User: What is the target?

Model: It is an Htaa domain-containing protein from Microbacterium, possibly just one domain of it.

User: Here are the starting sequences.

Target: MDAYLEWSIKLSLLMYASTAPGGSIRAEGVTSVDGQFRFPLAPSLGGTDEYASTGSVTLFAHYGMPLTTFSSLRVHRSADEGWLLSNSPTEGNPVDAFRLGAPSGTGAALVFDDVTLTETGAEMFAGYYKAGEIFDPIDIQFPC

Binder: SKEEWEKIRDLYLRIKAKAPNSKEAKETKRMYFQMFGNDGEEPEEFKSLSEEEKIKLYLKALKEALAKVEQ

Folding the sequences together gives this model.
Amino acid sequence: MDAYLEWSIKLSLLMYASTAPGGSIRAEGVTSVDGQFRFPLAPSLGGTDEYASTGSVTLFAHYGMPLTTFSSLRVHRSADEGWLLSNSPTEGNPVDAFRLGAPSGTGAALVFDDVTLTETGAEMFAGYYKAGEIFDPIDIQFPC
Amino acid sequence: SKEEWEKIRDLYLRIKAKAPNSKEAKETKRMYFQMFGNDGEEPEEFKSLSEEEKIKLYLKALKEALAKVEQ
Repeated sequence: MDAYLEWSIKLSLLMYASTAPGGSIRAEGVTSVDGQFRFPLAPSLGGTDEYASTGSVTLFAHYGMPLTTFSSLRVHRSADEGWLLSNSPTEGNPVDAFRLGAPSGTGAALVFDDVTLTETGAEMFAGYYKAGEIFDPIDIQFPC
Repeated sequence: SKEEWEKIRDLYLRIKAKAPNSKEAKETKRMYFQMFGNDGEEPEEFKSLSEEEKIKLYLKALKEALAKVEQ
């Protein structure tokens, strides 16, 4: 079984995409299980300070109006900032969009219960959500 | 209407394709969320508008933004 990053992103945002007229969710290389998106982890370089995923999820409202894209998500620890989640909606331009609190769990899982939008991340929503906005917990699983 | 939203989508996508990091692309995205989003406080200037009035205003803004990015 391959490792994955599991995330529901933000339930109110998913509900908006699902209930707006003509709204939809597009997942590419990402599976959905029990309301959670599973982003496969890319092969590791052996460290414990970085977990890079593949695949993308794009949210649409109103007959194809694109809301946001989460792509190639990467959890990493910065010496200065602690744990961060980067998003790469444009190829080659990762953005540290979320600050993560210290994770809990053991060798089978890492759970980040504290996920908050950074100032840079707020730009993904053109300031509609502000820095500090709470998003759903992130769970990294390492199935045996 | 569906037809009006499809025109909005097409104009918005043309702006993003032409100038993805432009002020115009960012501002039209912000305006969309402000006028039609479900989570934030709606700016006072839009609160008295019907949905159809909002759609017309947004279409006008998109056409103006597209003209600017295409020079």

Where does this minibinder sit?

Model: Its first two helices and the following loop face a target site that includes helical Y16 and M124, the H62 to L67 stretch, and loop residues Y128 and Y129. All structures and binding changes here are computed, not measured. Each design is compared with the best so far, called the template.

User: How does W5F, in the binder's first helix, fare against the template?

Model: It is predicted to fare worse. Tryptophan touches target H62, Y63 and M65, whereas phenylalanine reaches only H62 and Y63. The smaller ring may cover this patch less well.

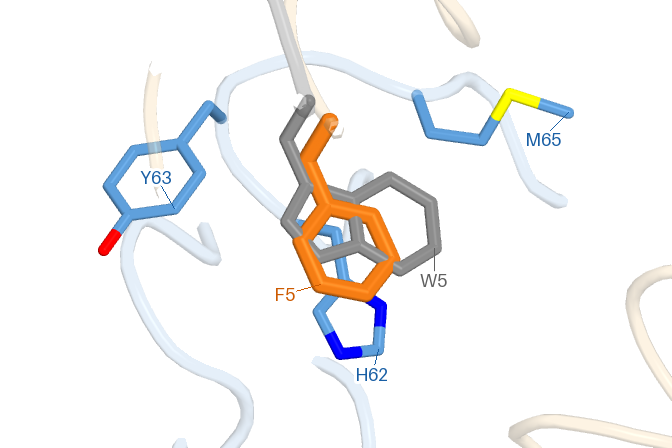
W5F beside target H62, Y63 and M65, with the old side chain gray, the new one orange and target residues blue. In every panel, a dashed line is a polar contact in that particular model; the text counts only contacts that most of the models share.

User: Does K29W, in the second helix, make the binder stickier?

Model: No, much less sticky in the prediction. Lysine hydrogen-bonds to the backbone of target M124 and touches A126. Tryptophan bonds to the target's L67 backbone instead and lies against F125 and A126, which apparently cannot compensate.

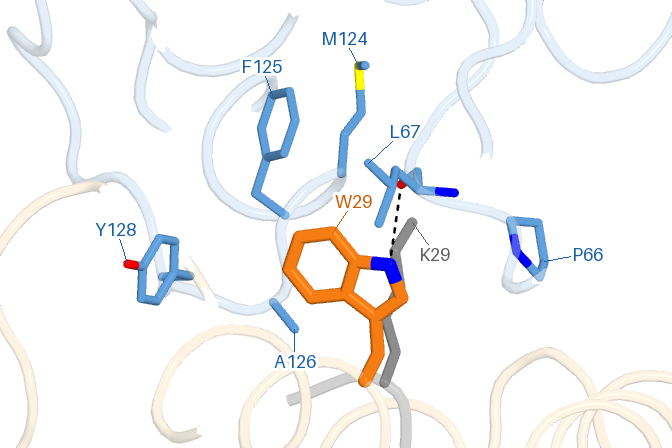
K29W with target L67, M124, F125 and A126.

User: Would W5L leave binding unaffected?

Model: No, predicted binding drops sharply, and no reliable bound arrangement emerges. Leucine is hydrophobic too, but target H62, Y63 and M65 seem to need a broad aromatic surface.

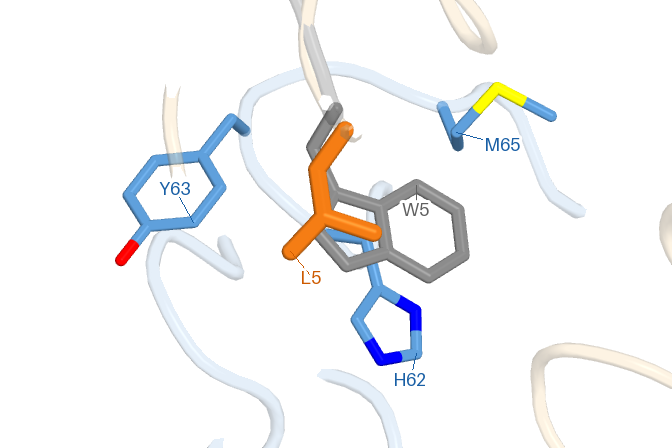
W5L laid onto the template's pose, with target H62, Y63 and M65.

User: Does K29M make the binder less effective?

Model: Yes, it is predicted to be far less effective. Methionine touches target M65 and A126 but lacks lysine's charged, hydrogen-bonding tip. Both replacements here lose the bond to the target's M124 backbone, suggesting that it matters.

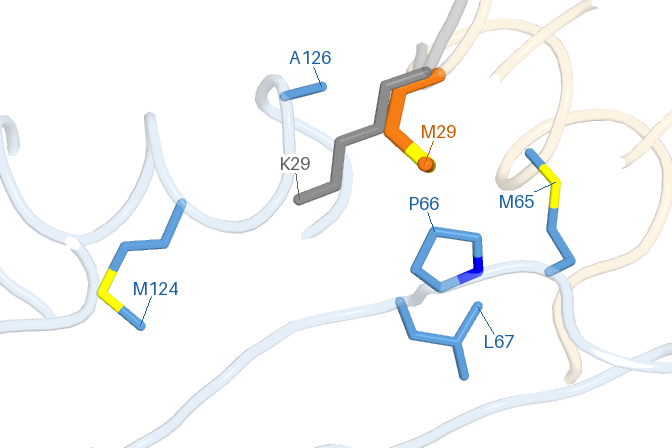
K29M with target M65, M124 and A126.

User: Would binding be better or worse with R9Y and Y32S together?

Model: Far worse, by prediction, with no dependable placement. In the template's first helix, R9 hydrogen-bonds to the target's Y63 backbone and touches G64. In its second, Y32 bonds to target Y16 and H62. This design cannot separate the two replacements' effects.

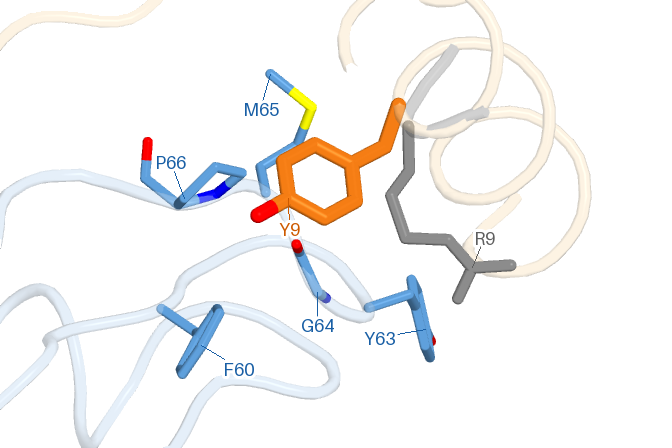
R9Y laid onto the template's pose, with target Y63, G64 and M65.

User: Should Y32E go into affinity maturation?

Model: It is optional, since predicted binding is about the same. Glutamate keeps tyrosine's hydrogen bonds to target Y16 and H62 and still touches M65 and L67. Reaching those polar partners may matter more than having a ring. The template keeps Y32.

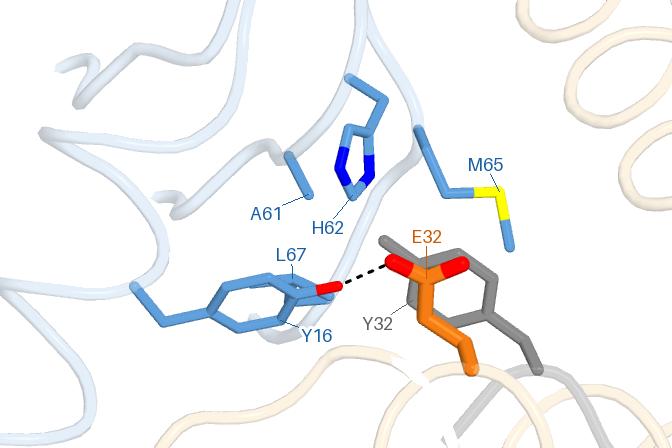
Y32E with target Y16, H62, M65 and L67.

User: How does a design combining W5Q and D39F fare?

Model: It is predicted to fare far worse, and its position on the target is uncertain. W5Q removes the ring beside target H62, Y63 and M65. D39F, in the binder's loop, removes a carboxylate that hydrogen-bonds to target S12 and Y129. Either or both could be responsible.

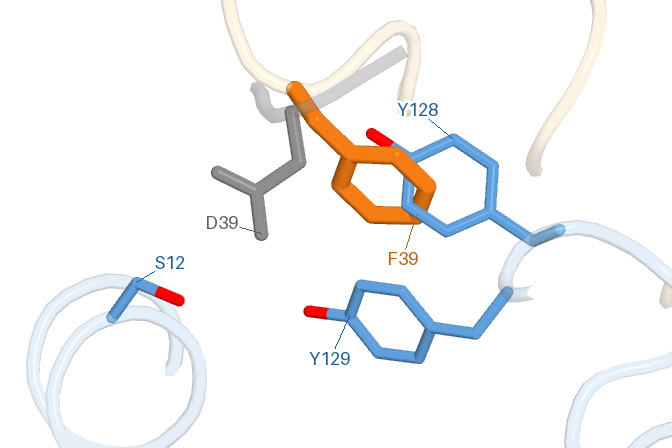
D39F laid onto the template's pose, with target S12, Y128 and Y129.

User: Does R9L make the binder stickier?

Model: No, the prediction is much less sticky, without a trustworthy complex. Leucine's side chain cannot supply arginine's hydrogen bond to the target's Y63 backbone. With only this position changed, the result suggests a need for a long hydrogen-bond donor.

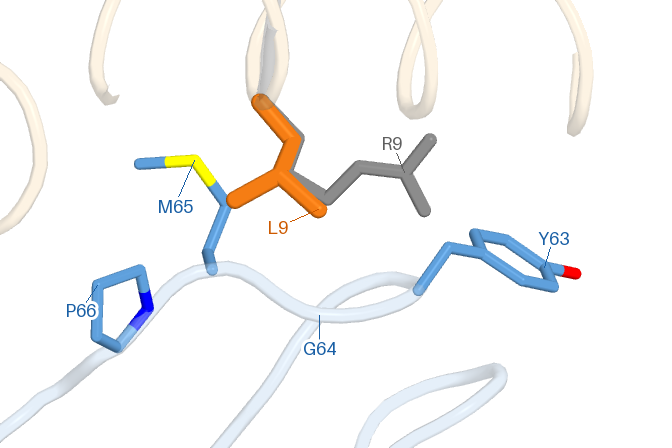
R9L laid onto the template's pose, with target Y63, G64, M65 and P66.

User: Would Y12K, in the first helix, leave binding unchanged?

Model: No, computed binding falls steeply, and no clear docking remains. Tyrosine rests against target M65 and P66, nonpolar side chains that probably suit a ring better than a flexible, charged lysine.

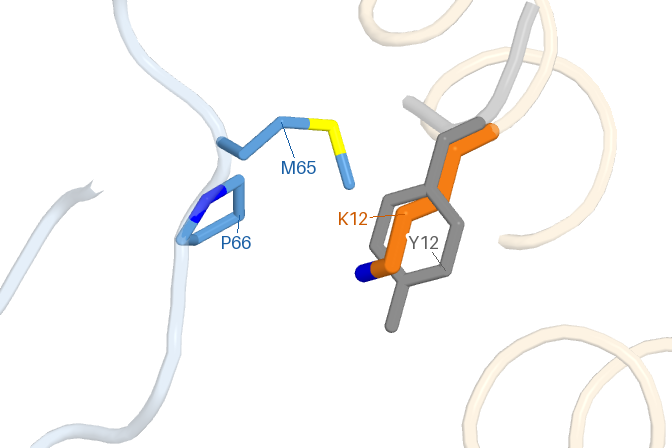
Y12K with target M65 and P66.

User: Do F33L and Y58M together make the binder less effective?

Model: No, it is predicted to be more effective, and this design becomes the template. In the second helix, F33 touches target L67 and Y128, while leucine meets F125 and Y128. In the third, Y58 only grazes target M65, and methionine makes no lasting contact. Leucine may fit better, but neither replacement can be credited alone. Binder W5 also loses contact with target M65.

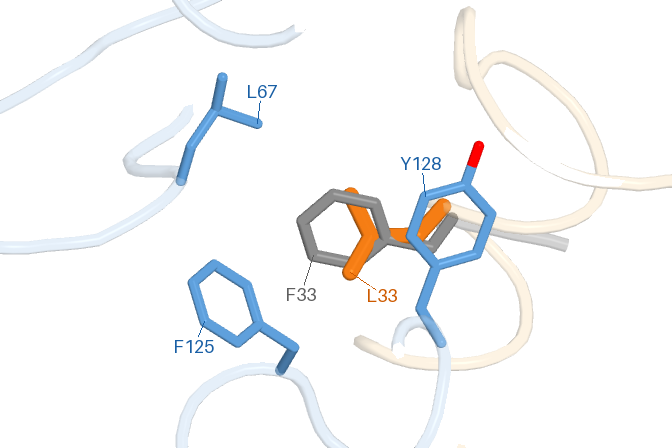
F33L with target L67, F125 and Y128.

User: On this template, is binding better or worse after W5F?

Model: Worse again, according to the prediction. Both rings now touch target H62 and Y63, so losing M65 cannot be the whole explanation for tryptophan's advantage. Binder R30 loses a hydrogen bond to the target's A126 backbone, but the local contacts leave the drop unexplained.

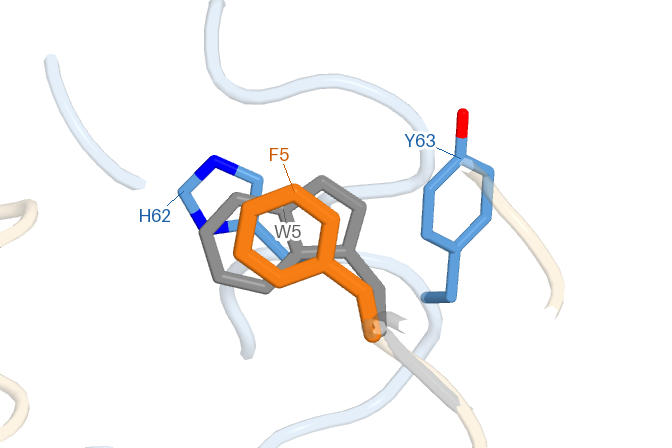
W5F with target H62 and Y63.

User: Should the binder's L13F go into affinity maturation?

Model: No, it is predicted to undermine binding badly. Both side chains touch target P66 from the first helix, but binder K29 loses its bonds to the backbone of target L67 and M124. The bulkier ring may shift how the helices sit.

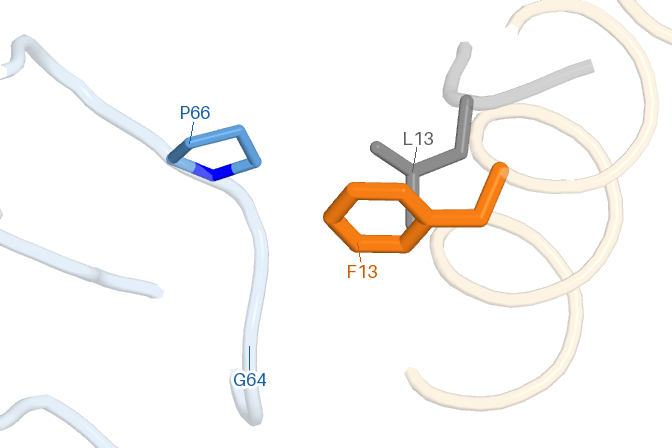
Binder L13F with target G64 and P66.

User: How does G40K, in the binder's loop, fare?

Model: It is predicted to fare better and is carried forward. Glycine only brushes target Y128 in the template. Lysine lies along target Y128 and Y129, makes a backbone hydrogen bond to Y128, and forms a salt bridge with E133. Its hydrocarbon stem and positive tip plausibly suit aromatic rings beside an acid, although binder D39 now also sits near target E133's like charge.

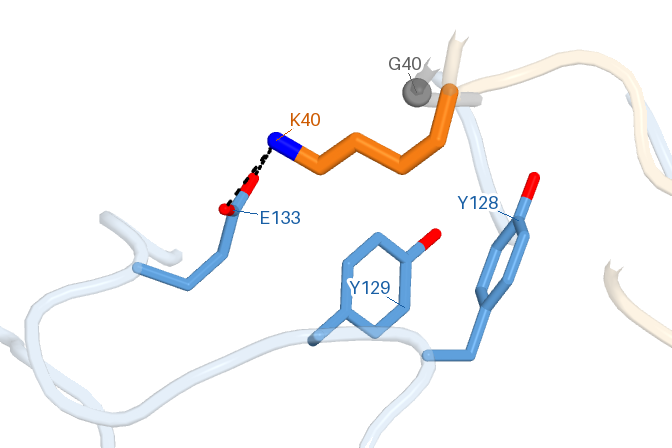
G40K with target Y128, Y129 and E133.

User: Does F36D, in the second helix, make the binder stickier?

Model: No, it is modelled as far less sticky, with no credible binding position. F36 hydrogen-bonds to target Y16 through its backbone, which aspartate could also do, so that contact does not explain the result. The ring may support the binder's own shape.

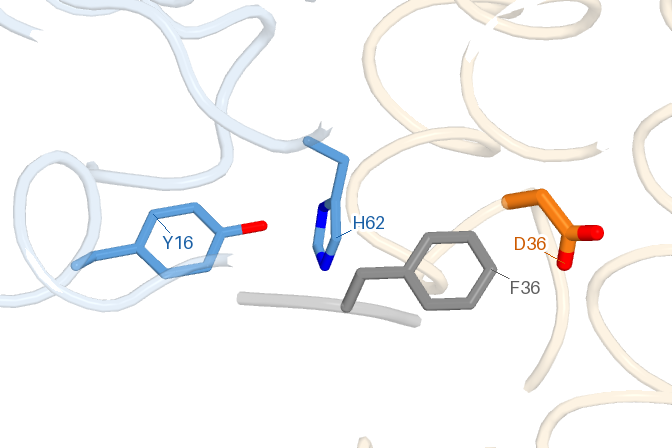
F36D laid onto the template's pose, with target Y16 and H62.

User: Would N38P, in the loop, leave binding unaffected?

Model: No, predicted binding rises, and this design becomes the template. Asparagine touches target Y16. Proline keeps that contact, adds target L13, and makes a backbone hydrogen bond to Y128, while binder D39 loses its own bond to that residue. Proline's nonpolar ring probably suits this patch and may stiffen the loop.

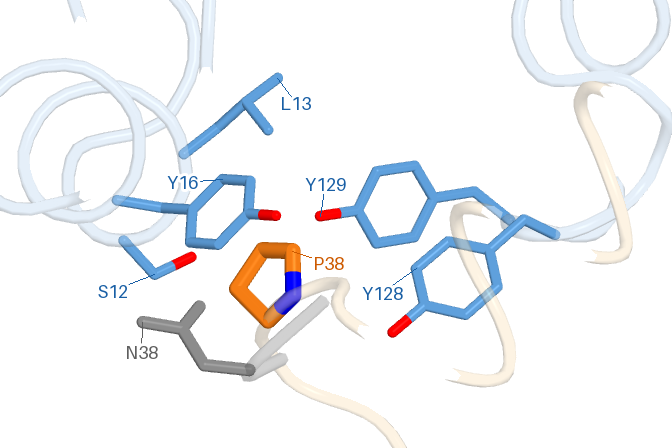
N38P with target L13, Y16 and Y128.

User: Does Q34E, in the second helix, make the binder less effective?

Model: No, it is predicted to be about equally effective, so Q34 stays. Glutamine skims target Y128, and glutamate sits more fully against it. Binder R30 also gains contact with target G127 and Y128, but these additions bring no evident benefit.

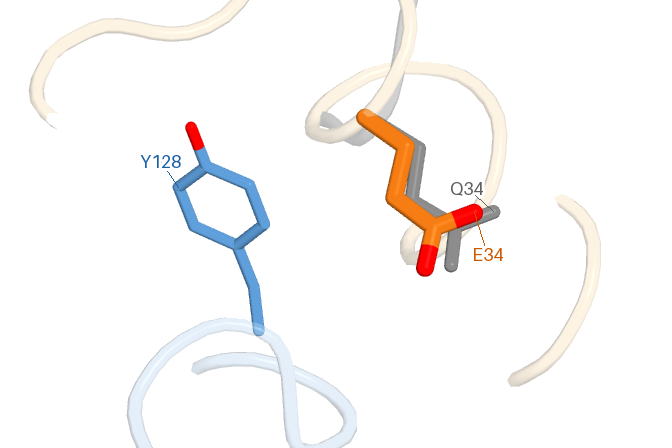
Q34E with target Y128.

User: Which design is best overall?

Model: The one carrying F33L, Y58M, G40K and N38P. It is predicted to bind far better than the starting design, with a confidently modelled interface.

Final binder: SKEEWEKIRDLYLRIKAKAPNSKEAKETKRMYLQMFGPDKEEPEEFKSLSEEEKIKLMLKALKEALAKVEQ

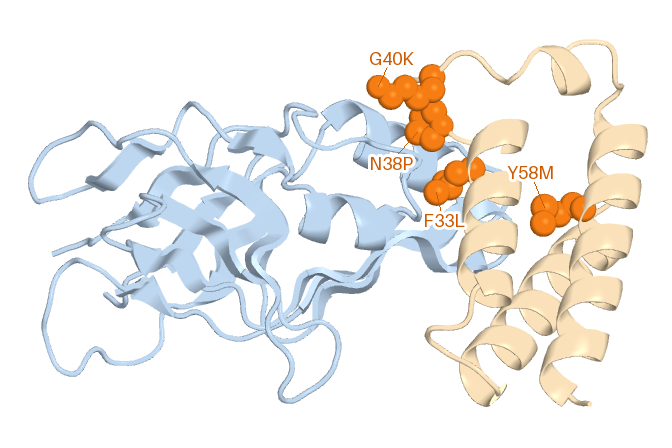
The final complex, with the target pale blue, the binder pale orange and side chains that differ from the start as orange spheres.

User: What does this target want from a binder?

Model: Along the binder's first helix, the predictions favor a large aromatic W5 against target H62 and Y63, a long donor at R9 for the target's Y63 backbone, and Y12 and a compact leucine at 13 against target P66.

In the second helix, they favor K29 bonding to the target's backbone, a side chain at 32 that can hydrogen-bond to target H62, and phenylalanine at 36. Leucine at 33 is supported only alongside M58.

In the loop, they favor nonpolar P38 against target L13 and Y16, and positive K40 reaching past target Y128 and Y129 to E133. Binder D39 bonds to target S12 and Y129, though its importance is not isolated.

They argue against shrinking binder W5, putting hydrophobic side chains at 9 or 29, enlarging 13 to phenylalanine, or trading the rings at 12 and 36 for charged groups.